The target was an acyl carrier protein from Streptomycetaceae: MDQVTERIAAVLTGKFDVPADLITARASFQDLDLDSLSVVELYVTLQEEWGVPLDAEAATGDVTVGELADEVRTLLDGRRPGDD

The starting antibody Fv, numbered sequentially along each chain, was: VH: QVQLRESGPGLVKPSQTLSLTCTVSGDSLTNEDYFWNWIRQRPGRGLEWIGYIIYGGFANYNPSLRSRIAISLETAKNQLSLRLSSVSAADTAIYYCARLNWIKLRGNLANMFDFWGQGTLVTVSS VL: DIQMTQSPSSLSASVGDRVTITCRASHNIDNELNWYQQKPGKAPKLLIYAASTLQSGVPSRFSGSGSRTDFTLTISSLQPEDFAAYYCQQSDDSPYTFGQGTRLEIK

Every structure and outcome here reflects a computational prediction rather than a laboratory measurement.

## Design 1: heavy-chain 32 and 106, light-chain 96

Adding heavy-chain E32D+R106L and light-chain Y96D was predicted to weaken binding. Heavy-chain E32 had formed a salt bridge with target K15, heavy-chain R106 had grazed target D84, and light-chain Y96 had hydrogen-bonded to target E6. The variant could not be placed reliably. An aspartate facing E6 may have been repelled, but no mutation could be blamed individually. The starting design remained the incumbent, the best so far.

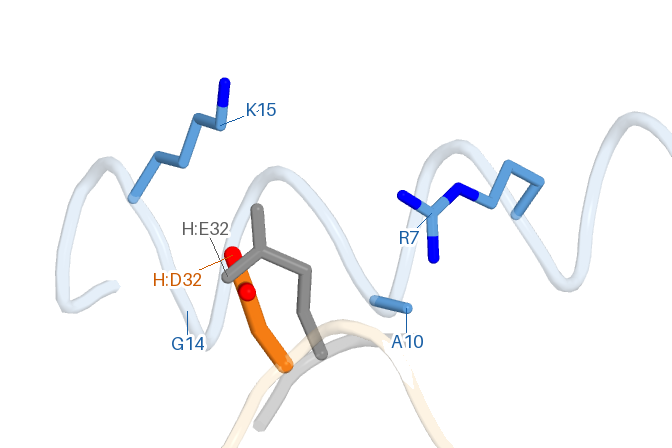
Heavy-chain E32D, with the old side chain gray, the new one orange, and target R7, A10, G14 and K15 blue. Throughout, dashed lines are the polar contacts of just the one model drawn; the text goes by what most predictions agree on, which may be fewer bonds.

## Design 2: heavy-chain 58

With heavy-chain F58I, predicted binding went down. The phenylalanine had rested against target M1, A9 and I23, whereas isoleucine met A9, T13 and A20. Heavy-chain W102 also lost its contact with target W50. The smaller, branched side chain probably fitted this largely nonpolar patch less well.

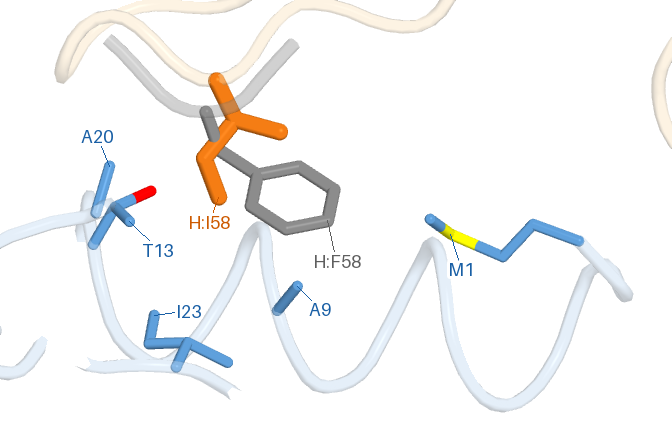
Heavy-chain F58I beside target M1, A9, T13, A20 and I23.

## Design 3: heavy-chain 55

Following heavy-chain Y55E, the modelled complex showed impaired binding. The tyrosine's backbone had hydrogen-bonded to target T13, but glutamate only brushed T13 and G14. The antibody shifted, and heavy-chain F35, K104 and L109 lost contacts with target E6, E48 and R7, respectively. The cost therefore seemed to spread across the interface.

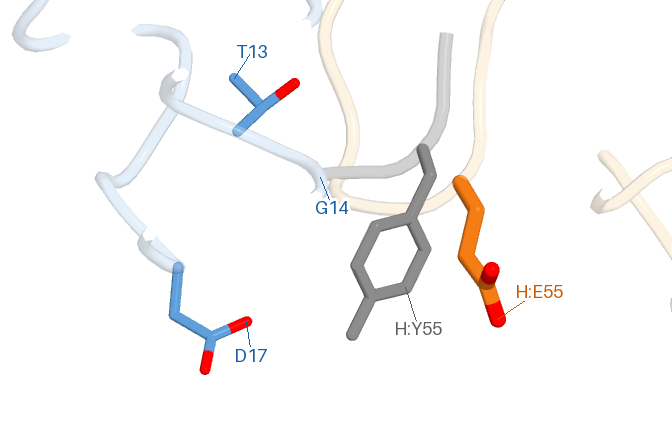
Heavy-chain Y55E near target T13, G14 and D17.

## Design 4: heavy-chain 111

When introduced into the incumbent, heavy-chain N111Y greatly impaired predicted binding. The asparagine had hydrogen-bonded to target Q3, and no dependable pose emerged for the variant. Both antibody chains converged on Q3, so there may have been no room for a ring.

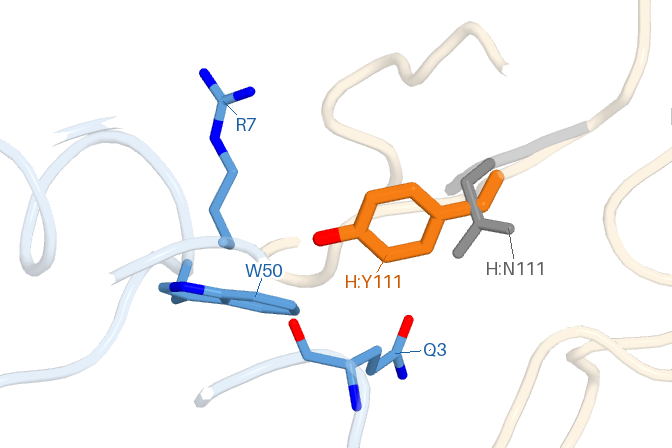
Heavy-chain N111Y, overlaid on the earlier pose, with target Q3, R7 and W50.

## Design 5: light-chain 94

Adding light-chain S94Y was expected to make binding much weaker. Serine had held the backbone of target M1 through both its own backbone and its hydroxyl, and had also hydrogen-bonded to target E6. The variant's placement was uncertain, but tyrosine carries its hydroxyl much farther out and probably could not reproduce this close fit.

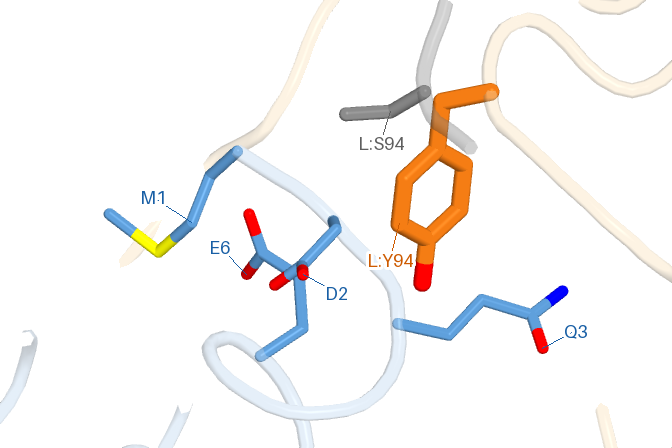
Light-chain S94Y beside target M1, D2, Q3 and E6.

## Design 6: heavy-chain 32

With heavy-chain E32M, computed binding fell. Glutamate had lain against target A10 and K15, pairing with the lysine's charge while its backbone hydrogen-bonded to target R7. The variant gave no trustworthy pose. Methionine presumably gave up the salt bridge without enough packing to compensate in this background.

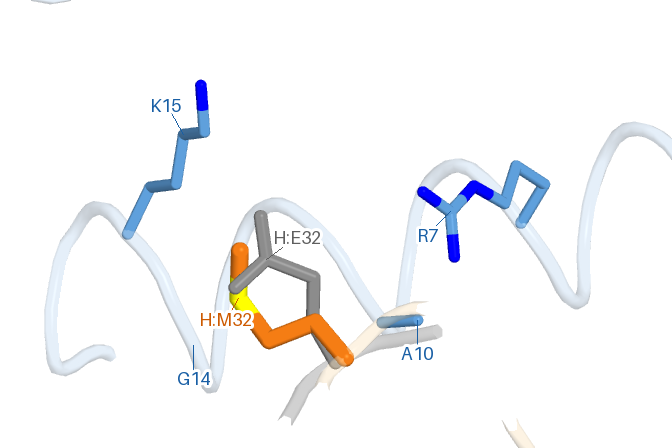
Heavy-chain E32M near target R7, A10, G14 and K15.

## Design 7: heavy-chain 52

Following heavy-chain Y52R, the complex showed severely impaired binding in the prediction. Tyrosine had both packed against target E6 and hydrogen-bonded to it. Although arginine offered a complementary charge, no convincing arrangement was found, suggesting that the ring's shape and hydroxyl mattered more.

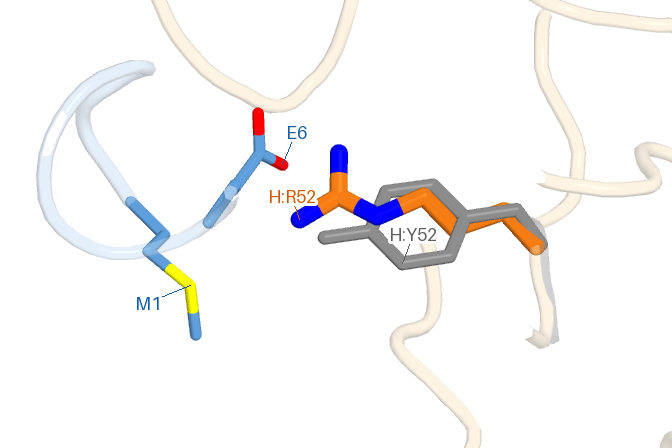
Heavy-chain Y52R, overlaid on the earlier pose, with target M1 and E6.

## Design 8: heavy-chain 52, 54, 108 and 109

Introduced together, heavy-chain Y52K+I54M+N108V+L109V greatly impaired modelled binding. Of these heavy-chain residues, Y52 had engaged target E6, I54 had covered target A10, N108 had touched target W50, and L109 had nestled against target R7, E49 and W50. No reliable pose remained. Losing the tyrosine was a plausible cause, though the other mutations may have contributed.

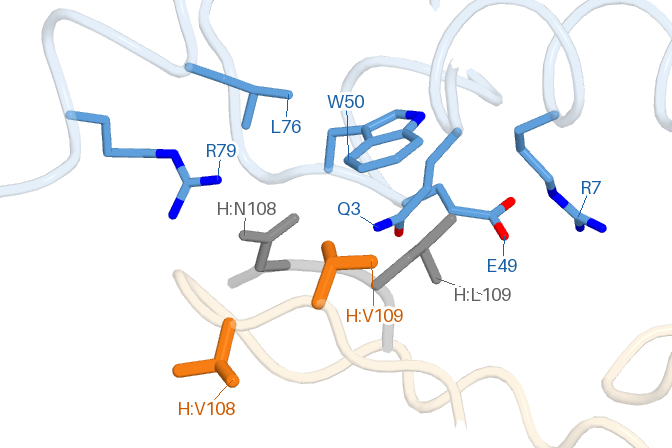
Heavy-chain N108V+L109V among target Q3, R7, E49, W50, L76 and R79.

## Design 9: heavy-chain 32

Adding heavy-chain E32Y was predicted to tighten binding. The salt bridge to target K15 and the backbone hydrogen bond to target R7 gave way to packing along the target helix, across R7, A10, V11, G14 and K15. Glycine has no side chain, so G14 may have left room for a flat ring. Light-chain D30 also came near the like charge of target D77, apparently at a tolerable cost. This design became the incumbent.

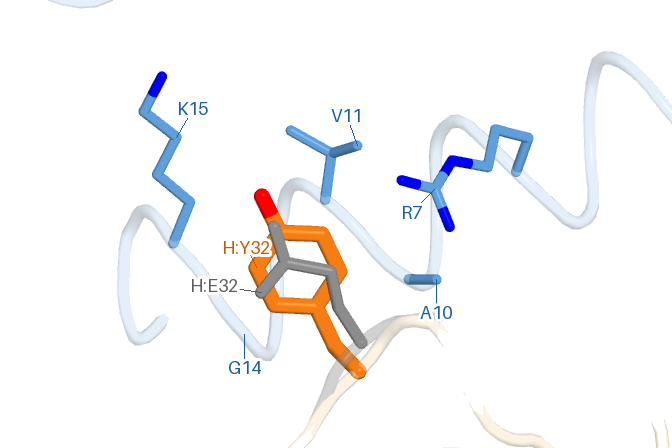
Heavy-chain E32Y with target R7, A10, V11, G14 and K15.

## Design 10: heavy-chain 55 and 107, light-chain 93

With heavy-chain Y55L+G107Y and light-chain D93M, predicted binding declined. Heavy-chain L55 kept the backbone hydrogen bond to target T13 but lost packing against G14. Heavy-chain Y107 exchanged a backbone hydrogen bond to target R79 for packing against R79 and P81. Light-chain M93 scarcely reached target M1 and D2, against which aspartate had rested. Target R7 also lost heavy-chain Y32 while gaining contacts with heavy-chain D33 and F35. The losses seemingly outweighed the gains.

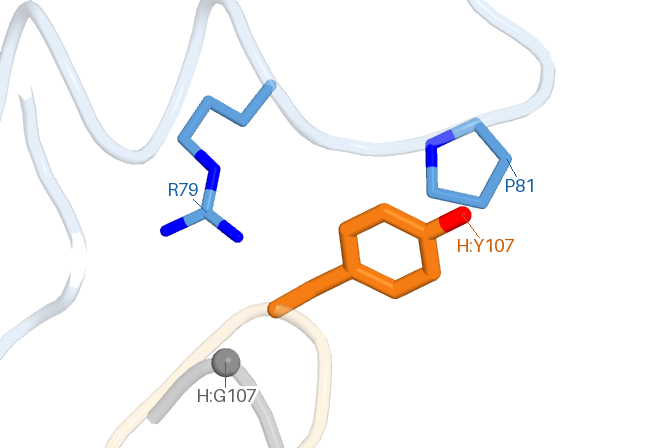
Heavy-chain G107Y beside target R79 and P81.

## Design 11: heavy-chain 32, 58 and 109, light-chain 94

Following heavy-chain Y32D+F58A+L109I and light-chain S94G, the complex showed much poorer computed binding. The mutations removed the ring along the target helix, the ring against target M1, A9 and I23, and the hydroxyl near target M1 and E6. They also reshaped the side chain beside target W50. With no credible pose, these effects could not be separated.

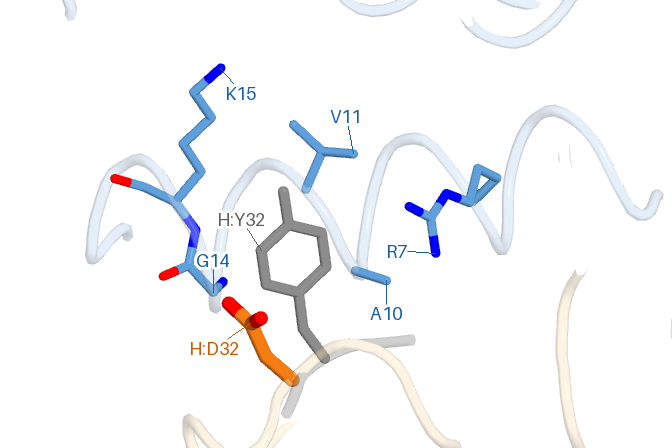
Heavy-chain Y32D, overlaid on the earlier pose, with target R7, A10, V11, G14 and K15.

## Design 12: heavy-chain 32 and 58, light-chain 94 and 96

When introduced into the incumbent, heavy-chain Y32M+F58L and light-chain S94T+Y96R improved predicted binding, and all were carried forward. Light-chain R96 turned a hydrogen bond with target E6 into a salt bridge. Light-chain T94 kept the bonds to the target M1 backbone but released E6. Heavy-chain M32 packed only against target V11 and G14, with a backbone hydrogen bond to R7, while heavy-chain L58 kept target A9 and traded M1 and I23 for A20.

Elsewhere, light-chain D92 and D93 gained hydrogen bonds to the target's N-terminal residues, while heavy-chain Y55 and N60 lost theirs to target T13 and E6. The salt bridge was an attractive explanation, but no design tested it alone.

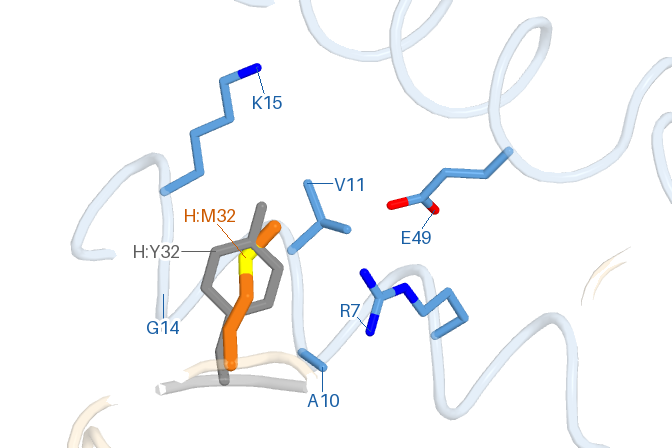
Heavy-chain Y32M with target R7, A10, V11, G14, K15 and E49.

## Design 13: heavy-chain 52, 108 and 109, light-chain 91

Adding heavy-chain Y52V+N108G+L109F and light-chain S91G was expected to weaken binding sharply. Heavy-chain N108 and light-chain S91 had made only glancing contacts, although glycines could have loosened their loops. Valine could not supply the tyrosine's hydrogen bond to target E6, and phenylalanine may have crowded target R7, E49 and W50. The pose was too uncertain to distinguish these possibilities.

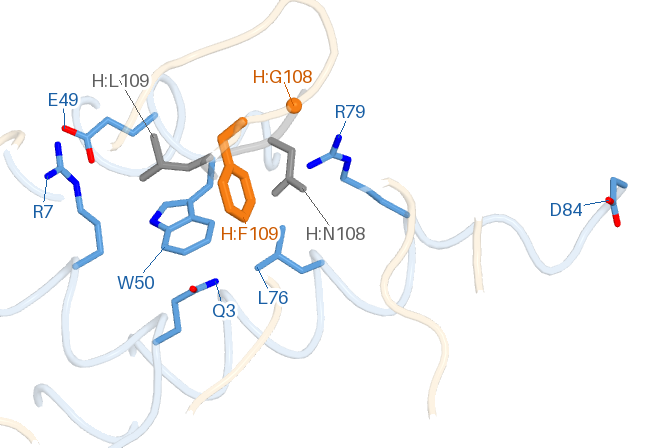
Heavy-chain N108G+L109F among target Q3, R7, E49, W50, L76, R79 and D84.

## Design 14: heavy-chain 32

With heavy-chain M32Y, modelled binding went up, giving a new incumbent. Tyrosine gave up the backbone hydrogen bond to target R7 but extended the packing from target V11 and G14 to include R7, A10 and K15. This reversal suggested that design 12 had advanced despite its methionine: a favorable combination can conceal an unfavorable mutation.

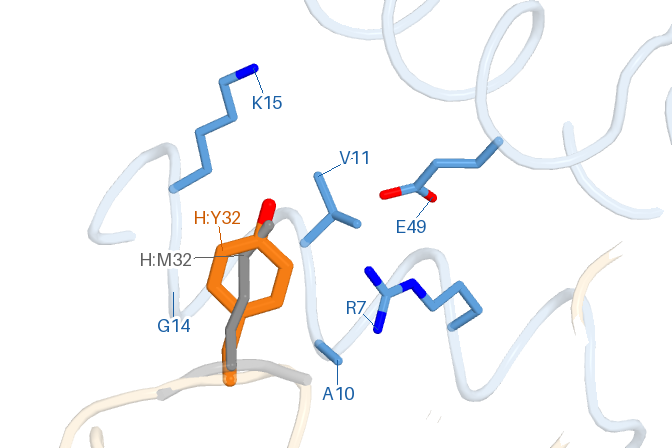
Heavy-chain M32Y with target R7, A10, V11, G14, K15 and E49.

## Design 15: heavy-chain 60 and 107, light-chain 93

Following heavy-chain N60D+G107N and light-chain D93F, the complex showed improved predicted binding, and this design became the incumbent. Heavy-chain N107 retained the backbone hydrogen bond to target R79 and added a bond to the backbone of target D83. Heavy-chain D60 packed against target M1, which asparagine had only skimmed, but lay near the like charge of target E6. Light-chain F93 replaced hydrogen bonds to the target M1 and D2 backbones with packing against D2. These mixed changes did not reveal which mutation helped.

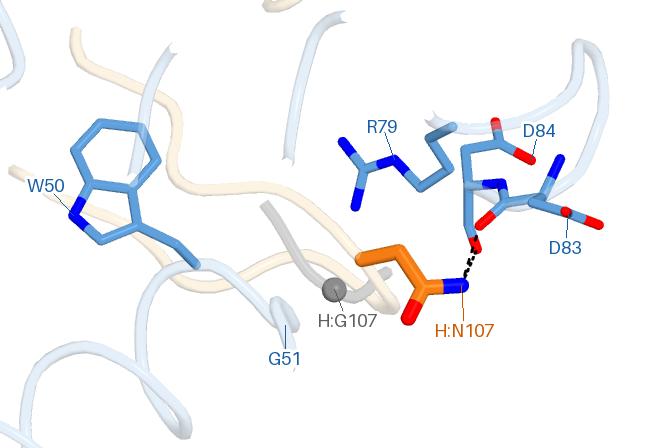
Heavy-chain G107N near target W50, G51, R79, D83 and D84.

## Design 16: heavy-chain 52

Introduced alone, heavy-chain Y52K severely impaired computed binding. Lysine still packed against target E6 and replaced the hydrogen bond with a salt bridge, but heavy-chain L58 and D60 lost their packing against target A10 and M1. The ring may have supported these neighbors, and E6 already had a positive partner in light-chain R96.

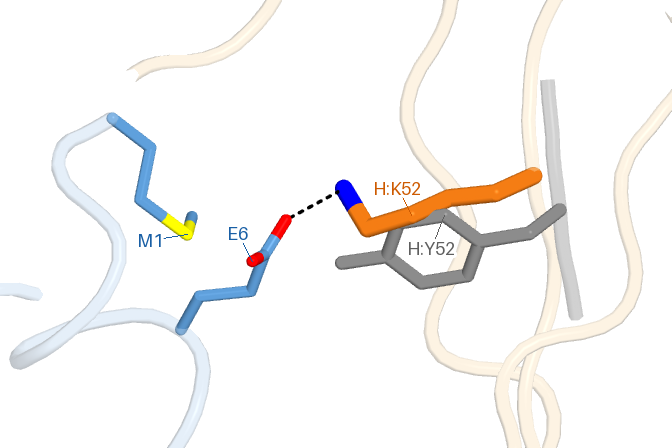
Heavy-chain Y52K beside target M1 and E6.

## Design 17: light-chain 93

Adding light-chain F93Y was predicted to leave binding about the same. Either ring lay against target D2, and the added hydroxyl made no new bond to the target. The incumbent kept its phenylalanine.

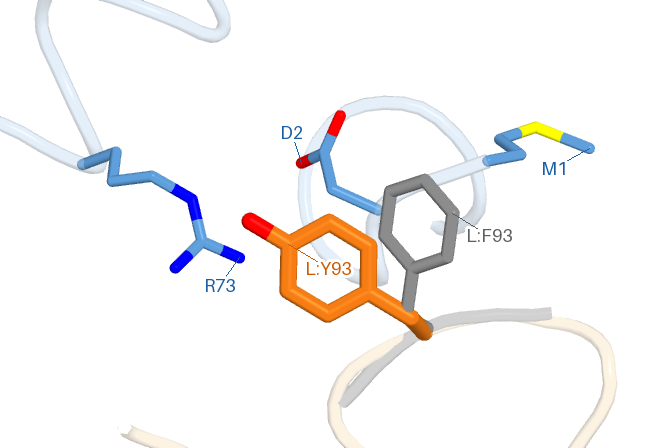
Light-chain F93Y near target M1, D2 and R73.

## What the predictions favored

Design 15 was the best overall, with far better predicted binding than the start. It carried heavy-chain E32Y+F58L+N60D+G107N and light-chain D93F+S94T+Y96R.

Its sequence was: VH: QVQLRESGPGLVKPSQTLSLTCTVSGDSLTNYDYFWNWIRQRPGRGLEWIGYIIYGGLADYNPSLRSRIAISLETAKNQLSLRLSSVSAADTAIYYCARLNWIKLRNNLANMFDFWGQGTLVTVSS VL: DIQMTQSPSSLSASVGDRVTITCRASHNIDNELNWYQQKPGKAPKLLIYAASTLQSGVPSRFSGSGSRTDFTLTISSLQPEDFAAYYCQQSDFTPRTFGQGTRLEIK

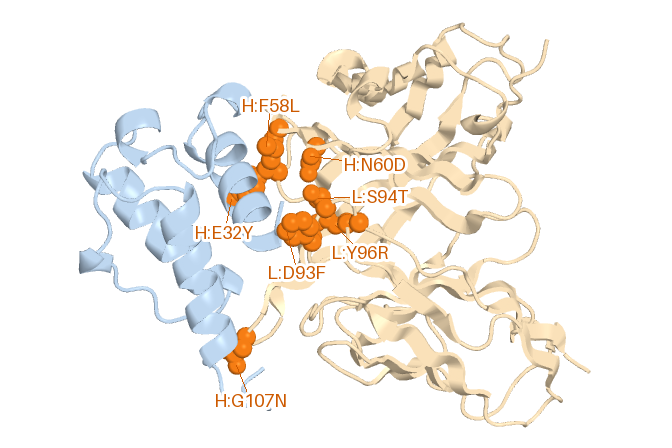
The final complex, with the target pale blue, the binder pale orange, and side chains that differ from the start as orange spheres.

The predictions favored aromatic packing and closely fitted polar contacts along the target's N-terminal helix. The clearest preferences were for tyrosine at heavy-chain 32, spanning target R7 to K15, and at heavy-chain 52, against target E6. Compact polar residues suited the start of the target chain: asparagine at heavy-chain 111 for Q3, and serine or threonine at light-chain 94 for M1. Heavy-chain D33 paired with target R7, while heavy-chain W102 and L109 covered target R7 and W50.

Light-chain R96 and a ring at light-chain 93 were favored only within combinations, as were heavy-chain L58, D60 and N107. The predictions argued against tyrosine at heavy-chain 111 or light-chain 94, and against methionine at heavy-chain 32, glutamate at heavy-chain 55 and isoleucine at heavy-chain 58. They also strongly disfavored replacing heavy-chain Y52 with a positive residue, even when a salt bridge formed.